# A minibinder on the edge of a GNAT acetyltransferase

The starting design is an 81-residue minibinder that lays its first strand alongside a strand of its target, a GNAT family acetyltransferase from Coprococcus.

Target sequence: MKGNTNKFMKIHEITPKDYTDLHRLYCQLEDDWTSDIQDMIRVLEEVKDDPHYHLVGIFDDADKLAGTITLSKCLDLTAKARFYYSLENLVIDENYRQQGYGQALMQYVEDYVRRHNGRYVNLTSSIHRTDAHEFYYRIGFPRNYTVGFKKNVVDD

Starting binder: MPEEVYLYLAENGEIIYAVLIDPDTDEGEVFVPGLKGYTPEEAREKALEFMDYVKKTEAFQKLSEERRERIMKEAREKFLS

Binder Val5, Leu7 and Leu9 form backbone hydrogen bonds with target Ile11, Met9 and Lys7, respectively. Binder Glu3 reaches a target helix, hydrogen bonding to its Tyr108 and forming a salt bridge with its Arg115. Binder Tyr8, Glu49, Phe50 and Tyr53 gather around target Phe8.

All structures and outcomes here are computed, not measured in an assay. Each mutant alters the current lead, the best binder so far, which is initially the starting design.

## Mutant 1: Glu4→Ser, Leu7→Phe, Glu11→Trp

Can I order this mutant without worrying about losing binding?

Prediction: No, modelled binding drops sharply. In the current lead, Glu4 rests against target His12, Leu7 against target Met9 and Ile11, and Glu11 grazes target Thr5. The mutant has no reliable pose, so contacts cannot show which mutation is responsible.

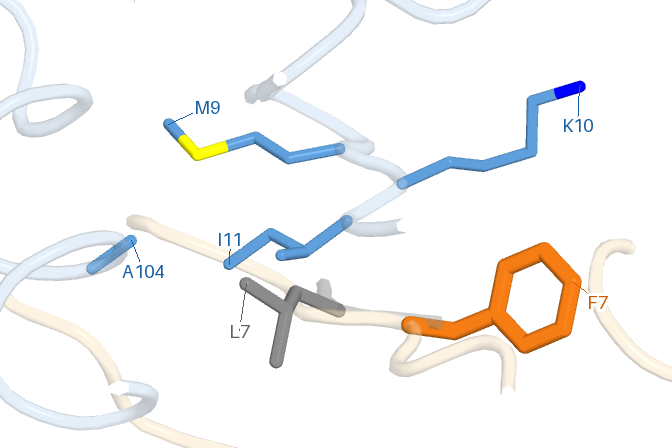
Leu7→Phe near target Met9, Ile11 and Ala104, with the old side chain gray, the new one orange and target residues blue. Here and below, any dashes link polar atoms that lie close in one sampled model; the text follows the consensus of the predictions, so the two can differ.

## Mutant 2: Met1→Lys, Glu3→Trp, Val5→Lys

What would you expect from these three mutations?

Prediction: Expect weaker binding. The pose shifts, binder position 1 leaves target Glu13, Val56, Tyr108 and Tyr112, and position 3 loses its hydrogen bond and salt bridge. Binder Lys5 keeps the backbone pairing but loses valine's contact with target Tyr108, a spot that may prefer a compact nonpolar group.

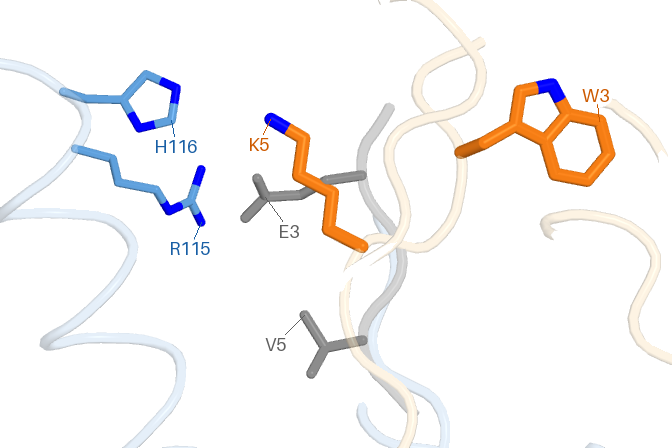
Glu3→Trp and Val5→Lys near target Arg115 and His116, with the old binder laid onto the new pose.

## Mutant 3: Val5→Glu, Leu7→Ile, Tyr53→Ser

Should I prioritize this combination?

Prediction: No, predicted binding falls steeply, and no dependable pose emerges. The original side chains cover target Tyr108, Met9, Ile11 and Phe8. Adding a charge and removing a ring plausibly suit these largely nonpolar surfaces poorly, though the effects cannot be separated.

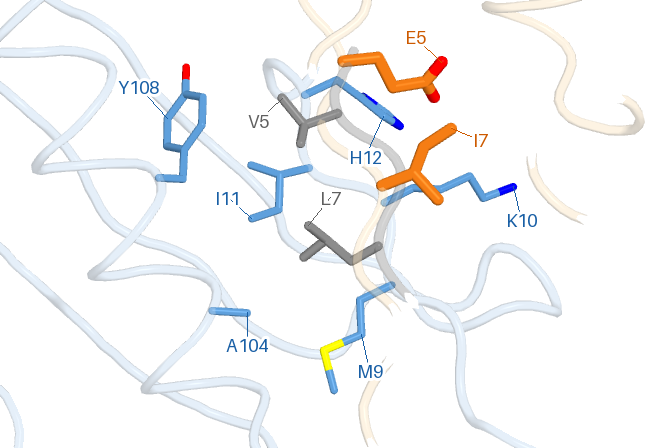
Val5→Glu and Leu7→Ile near target Met9, Ile11 and Tyr108.

## Mutant 4: Glu3→Phe

What is the call on Glu3→Phe: keep, cut or indifferent?

Prediction: Cut; computed binding is far worse. This mutation alone leaves the binder without a convincing placement. Phenylalanine can neither pair with the charge of target Arg115 nor replace the hydrogen bond to target Tyr108, suggesting that these polar links help anchor the binder.

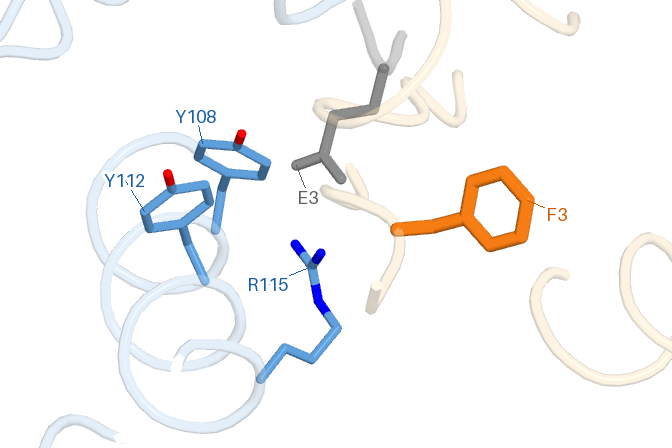
Glu3→Phe laid onto the earlier pose, near target Tyr108, Tyr112 and Arg115.

## Mutant 5: Glu3→Leu, Glu4→Trp

Does this pair bind better or worse than the current lead?

Prediction: Much worse, with no trustworthy modelled pose. Leucine removes the carboxylate that meets target Tyr108 and Arg115, while tryptophan adds bulk beside target His12. Losing binder Glu3 may be explanation enough, so this says little about position 4.

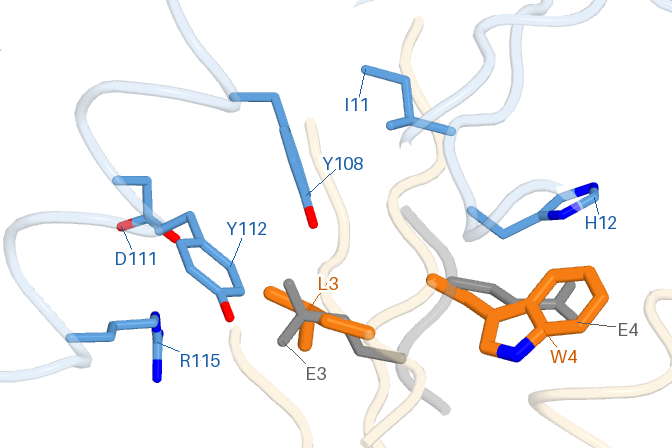
Glu3→Leu and Glu4→Trp near target His12, Tyr108 and Arg115.

## Mutant 6: Glu3→Asp, Phe50→Met

Does this mutant gain or lose affinity?

Prediction: It loses a great deal of predicted affinity and cannot be placed reliably. Aspartate keeps the charge but is one carbon shorter, perhaps too short to reach target Tyr108 and Arg115 together. Methionine also removes an aromatic neighbour of target Phe8, so either mutation could be responsible.

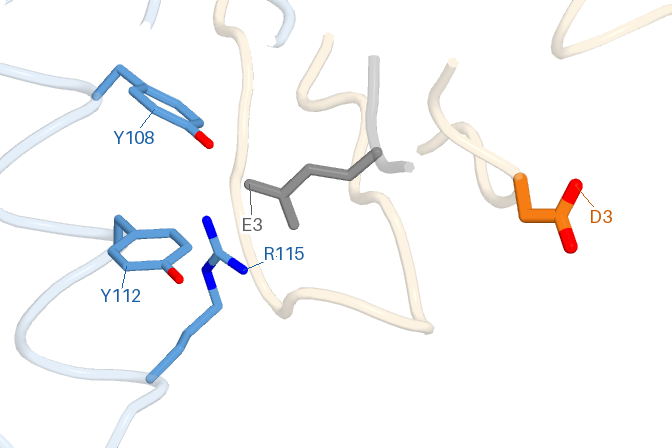
Glu3→Asp laid onto the earlier pose, near target Tyr108, Tyr112 and Arg115.

## Mutant 7: Glu4→His, Val5→Tyr, Glu49→Phe

Can I order these mutations and expect to keep binding?

Prediction: No, binding is expected to drop severely. In the current lead, these positions touch target His12, Tyr108 and Phe8, respectively. Three new rings might crowd the interface, but the mutant's pose is too uncertain to confirm that.

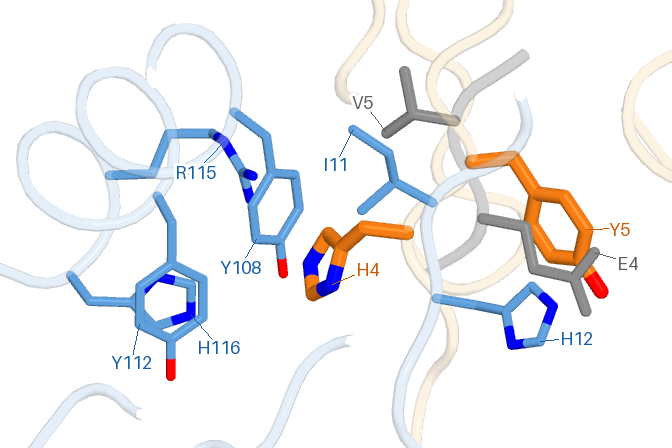
Glu4→His and Val5→Tyr near target Ile11, His12 and Tyr108.

## Mutant 8: Leu7→Tyr, Leu9→Val

What would you expect from replacing both leucines?

Prediction: Expect stronger binding. Both backbone pairings survive, and binder Val9 still touches target Met9. Binder Tyr7 gives up packing against that methionine, keeps target Ile11 and reaches target Ala104 and Tyr108. Elsewhere, binder Leu20 meets target Arg115, while binder Glu3 stops packing against target Tyr108.

The longer aromatic side chain may help by spanning the target's strand and helix, although neither mutation is tested alone. Both carry forward into the current lead.

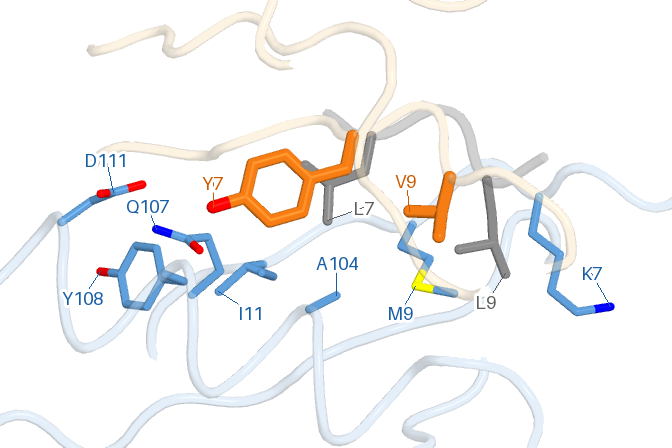
Leu7→Tyr and Leu9→Val near target Lys7, Met9, Ile11, Ala104 and Tyr108.

## Mutant 9: Tyr8→Trp, Glu45→Trp

Should these two tryptophans be a priority?

Prediction: No, computed binding falls a long way. Binder Trp8 retains target Asn6 and Phe8 as neighbours but loses target Lys7. Binder Trp45 forfeits glutamate's salt bridge to target Lys2 and finds no lasting partner, so the extra bulk brings no new contacts at either position.

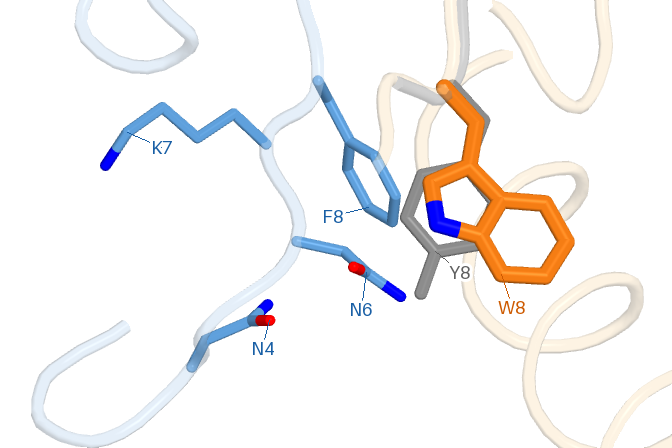
Tyr8→Trp near target Asn6, Lys7 and Phe8.

## Mutant 10: Tyr8→Ala, Ile16→Leu

Keep, cut or indifferent on this pair?

Prediction: Cut; modelled binding worsens. Binder Ala8 touches target Phe8 but no longer reaches target Asn6 or Lys7. New contacts from binder Pro2 to target Glu13 and binder Glu4 to target Lys10 do not compensate. Binder position 16 has no stable target contact either way, making the missing ring the likelier cause.

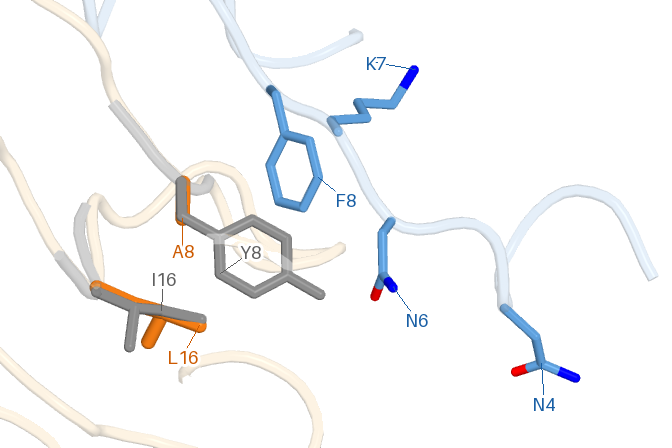
Tyr8→Ala and Ile16→Leu, shown with target Asn6, Lys7 and Phe8.

## Mutant 11: Tyr53→Trp

Does Tyr53→Trp leave binding better or worse?

Prediction: Neither; predicted binding looks about equal. The larger ring keeps target Phe8 and extends to target Met9, Lys10 and Asp61. Touching more of the target brings no clear benefit here, and the current lead keeps tyrosine.

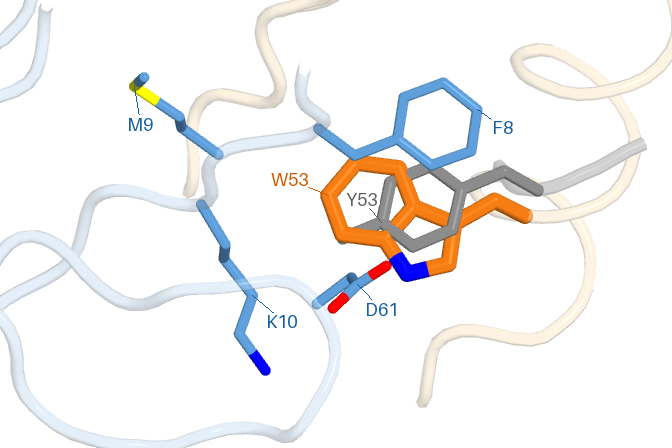
Tyr53→Trp near target Phe8, Met9, Lys10 and Asp61.

## Mutant 12: Pro2→Tyr, Tyr7→Ala, Glu49→Asn

Is affinity gained or lost with this trio?

Prediction: It loses computed affinity. Binder Ala7 preserves the backbone pairing but gives up target Ile11, Ala104 and Tyr108, and binder Asn49 only brushes target Phe8. Gains such as binder Tyr2 against target Thr15 fall short. Emptying the space between the target's strand and helix probably contributes.

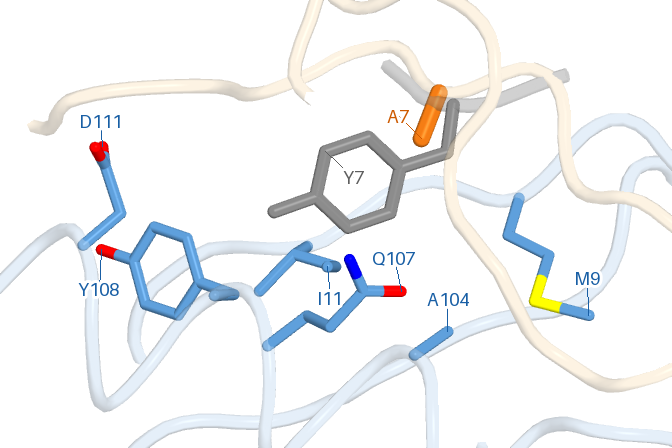
Tyr7→Ala near target Met9, Ile11, Ala104 and Tyr108.

## Mutant 13: Tyr6→Phe

Can I order Tyr6→Phe without sacrificing binding?

Prediction: Yes, binding is predicted to hold steady. Either ring lies against target Lys10, so the hydroxyl appears dispensable in this setting. The current lead retains Tyr6.

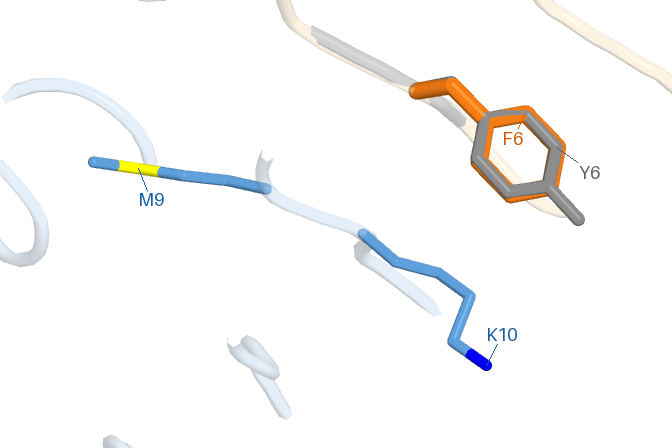
Tyr6→Phe near target Met9 and Lys10.

## Mutant 14: Ile15→Lys, Glu45→Arg, Lys46→Leu

What would you expect from this rearrangement of charges?

Prediction: Expect weaker binding. Binder Lys15 hydrogen bonds to target Gln107 but loses target Ala104, and binder Tyr7 loses target Ala104 and Tyr108. Reversing the charge at binder position 45 removes the salt bridge to target Lys2, while binder Leu46 merely skims target Asn6. Both the lost packing and the lost charge pair could matter.

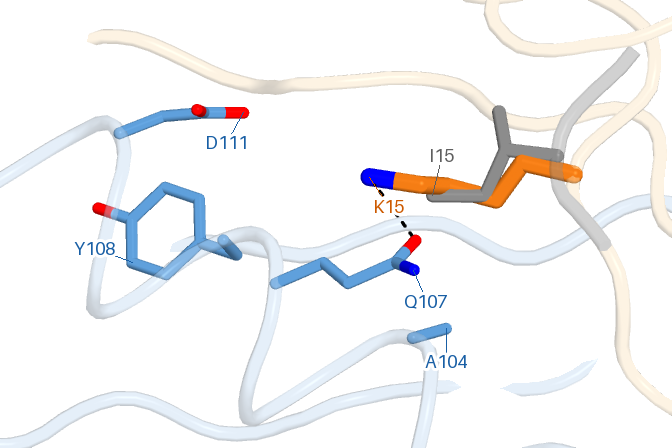
Ile15→Lys near target Ala104, Gln107 and Tyr108.

## Mutant 15: Gly13→Asn

Should I prioritize Gly13→Asn when choosing what to make?

Prediction: Yes, predicted binding rises. Glycine in this binder loop offers a backbone hydrogen bond to target Gln103, whereas asparagine settles against target Gln99 and Gly100. A small polar side chain seems to suit this target loop, adding surface that glycine lacks. Asn13 joins the current lead.

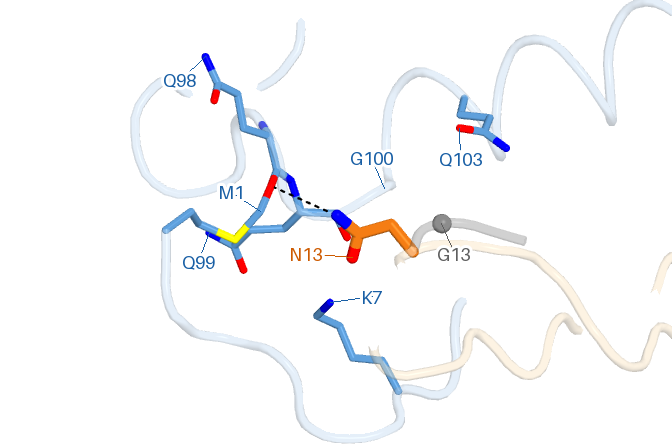
Gly13→Asn near target Gln99, Gly100 and Gln103.

## Mutant 16: Ala43→Leu, Lys46→Thr, Tyr53→Trp

What is the call on these helix mutations: keep, cut or indifferent?

Prediction: Keep; modelled binding improves. Binder Thr46 trades lysine's hydrogen bond to target Asn6 for contact with target Phe8. Binder Trp53 again spreads from target Phe8 to target Met9, Lys10 and Asp61, while binder position 43 still has no lasting target partner.

Tyr53→Trp alone is neutral in an earlier lead, so the gain may come from its companions or from the combination, perhaps through a snugger fit around target Phe8. All three carry forward.

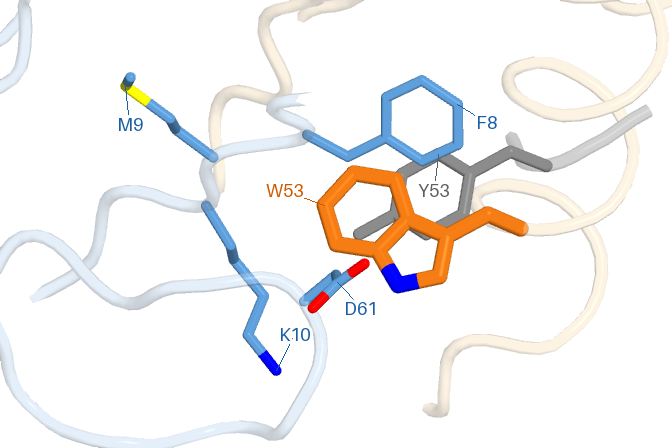
Tyr53→Trp beside target Phe8, Met9, Lys10 and Asp61.

## Mutant 17: Met1→Ser, Tyr8→Ala, Val30→Pro

Is this mutant better or worse than the current lead?

Prediction: Worse, in computed binding. The binder strand slips by two residues, so that its Ala8 pairs with target Met9 and its Tyr6 with target Ile11. Binder Glu3 loses its polar links, and binder Glu4 takes over the salt bridge to target Arg115.

Binder positions 1 and 30 have no persistent target contact before or after. Proline may distort the binder's third strand, but the cause of the slip is not isolated.

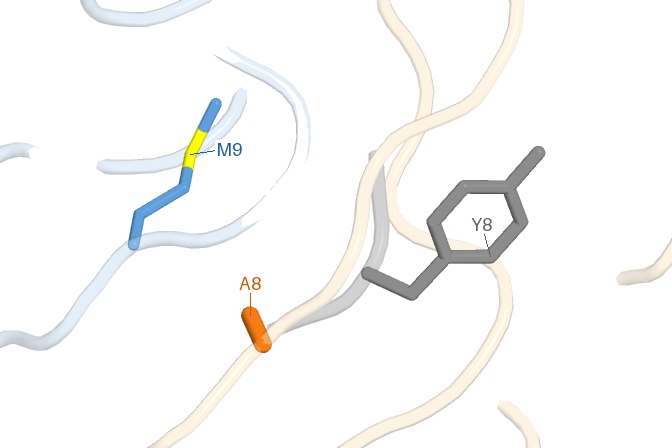
Tyr8→Ala near target Met9, with the old binder laid onto the new pose.

## Mutant 18: Ile15→Leu, Glu45→Lys

Does this pair gain or lose affinity?

Prediction: It loses predicted affinity heavily. Binder Ile15 sits against target Ala104 and Gln107, whereas leucine only grazes the glutamine, hinting that branching matters. Binder position 45 has no stable target contact in either design, yet binder Thr46 and Glu49 lose target Phe8, and binder Trp53 loses target Lys10. The charge reversal may disturb that binder helix indirectly.

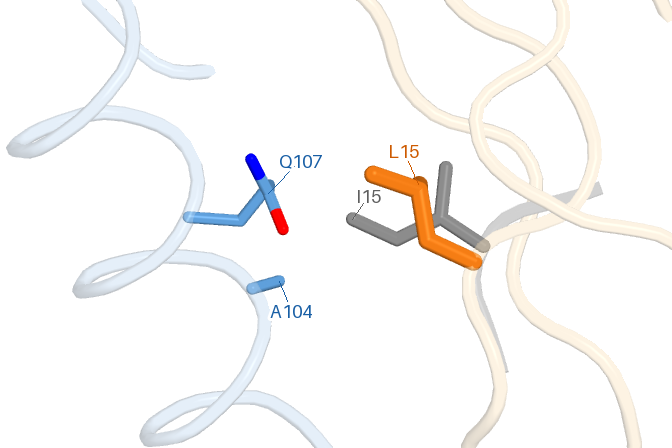
Ile15→Leu near target Ala104 and Gln107.

## Mutant 19: Tyr6→Phe

Can I order Tyr6→Phe on the current lead without sacrificing binding?

Prediction: No, binding is expected to drop. The ring still meets target Lys10, but binder Pro2 loses target Glu13 and binder Asn13 loses target Gln99, while binder Met1 gains target Glu13 and Val56. These scattered changes do not clearly explain why a previously neutral mutation now carries a cost. Tyr6 stays.

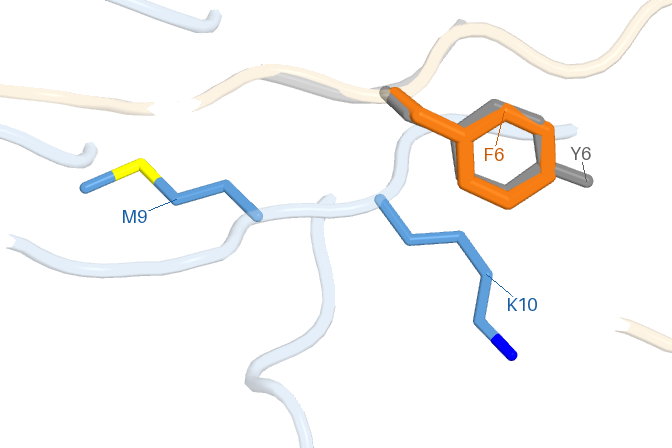
Tyr6→Phe beside target Met9 and Lys10.

## The final design and what this target wants

The best design is mutant 16, which carries Leu7→Tyr, Leu9→Val, Gly13→Asn, Ala43→Leu, Lys46→Thr and Tyr53→Trp. Its predicted binding is far better than the starting design's, and its interface is modelled with confidence.

Final binder: MPEEVYYYVAENNEIIYAVLIDPDTDEGEVFVPGLKGYTPEELRETALEFMDWVKKTEAFQKLSEERRERIMKEAREKFLS

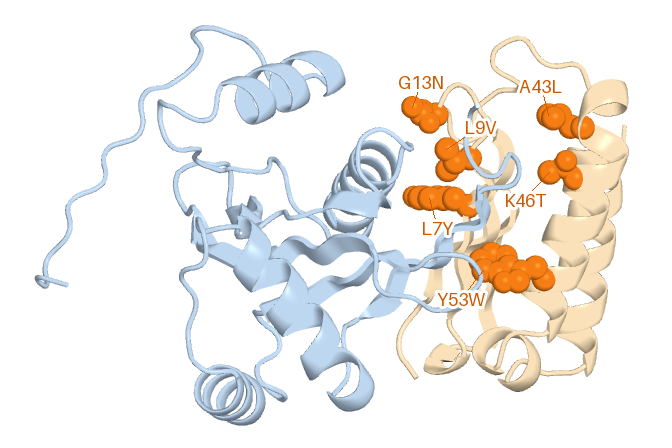
The final complex, with the target pale blue, the binder pale orange and side chains that differ from the start as orange spheres.

The predictions favor a binder strand whose positions 5, 7 and 9 pair with target Ile11, Met9 and Lys7. Valines at 5 and 9 supply compact nonpolar packing, while tyrosine at 7 reaches the target helix. Just before the strand, they favor glutamate at binder position 3, linking target Tyr108 and Arg115. Every mutant that replaces it fares worse, though only phenylalanine is tested alone.

Around target Phe8, the favored binder arrangement combines the rings of Tyr8, Phe50 and Trp53 with Thr46 and Glu49. In the binder loop, polar Asn13 suits target Gln99 and Gly100, and branched, nonpolar Ile15 suits target Ala104 and Gln107. Tyrosine is the safer choice at binder position 6, against target Lys10.

The predictions argue against charges at binder positions 5 and 15, alanine at 7 or 8, tryptophan at 8, and bulky or positive replacements for Glu45, although these warnings all come from combined mutations. Overall, they favor preserving the strand pairing and the acidic anchor, then fitting side chains around them and rechecking even conservative mutations whenever the rest of the binder changes.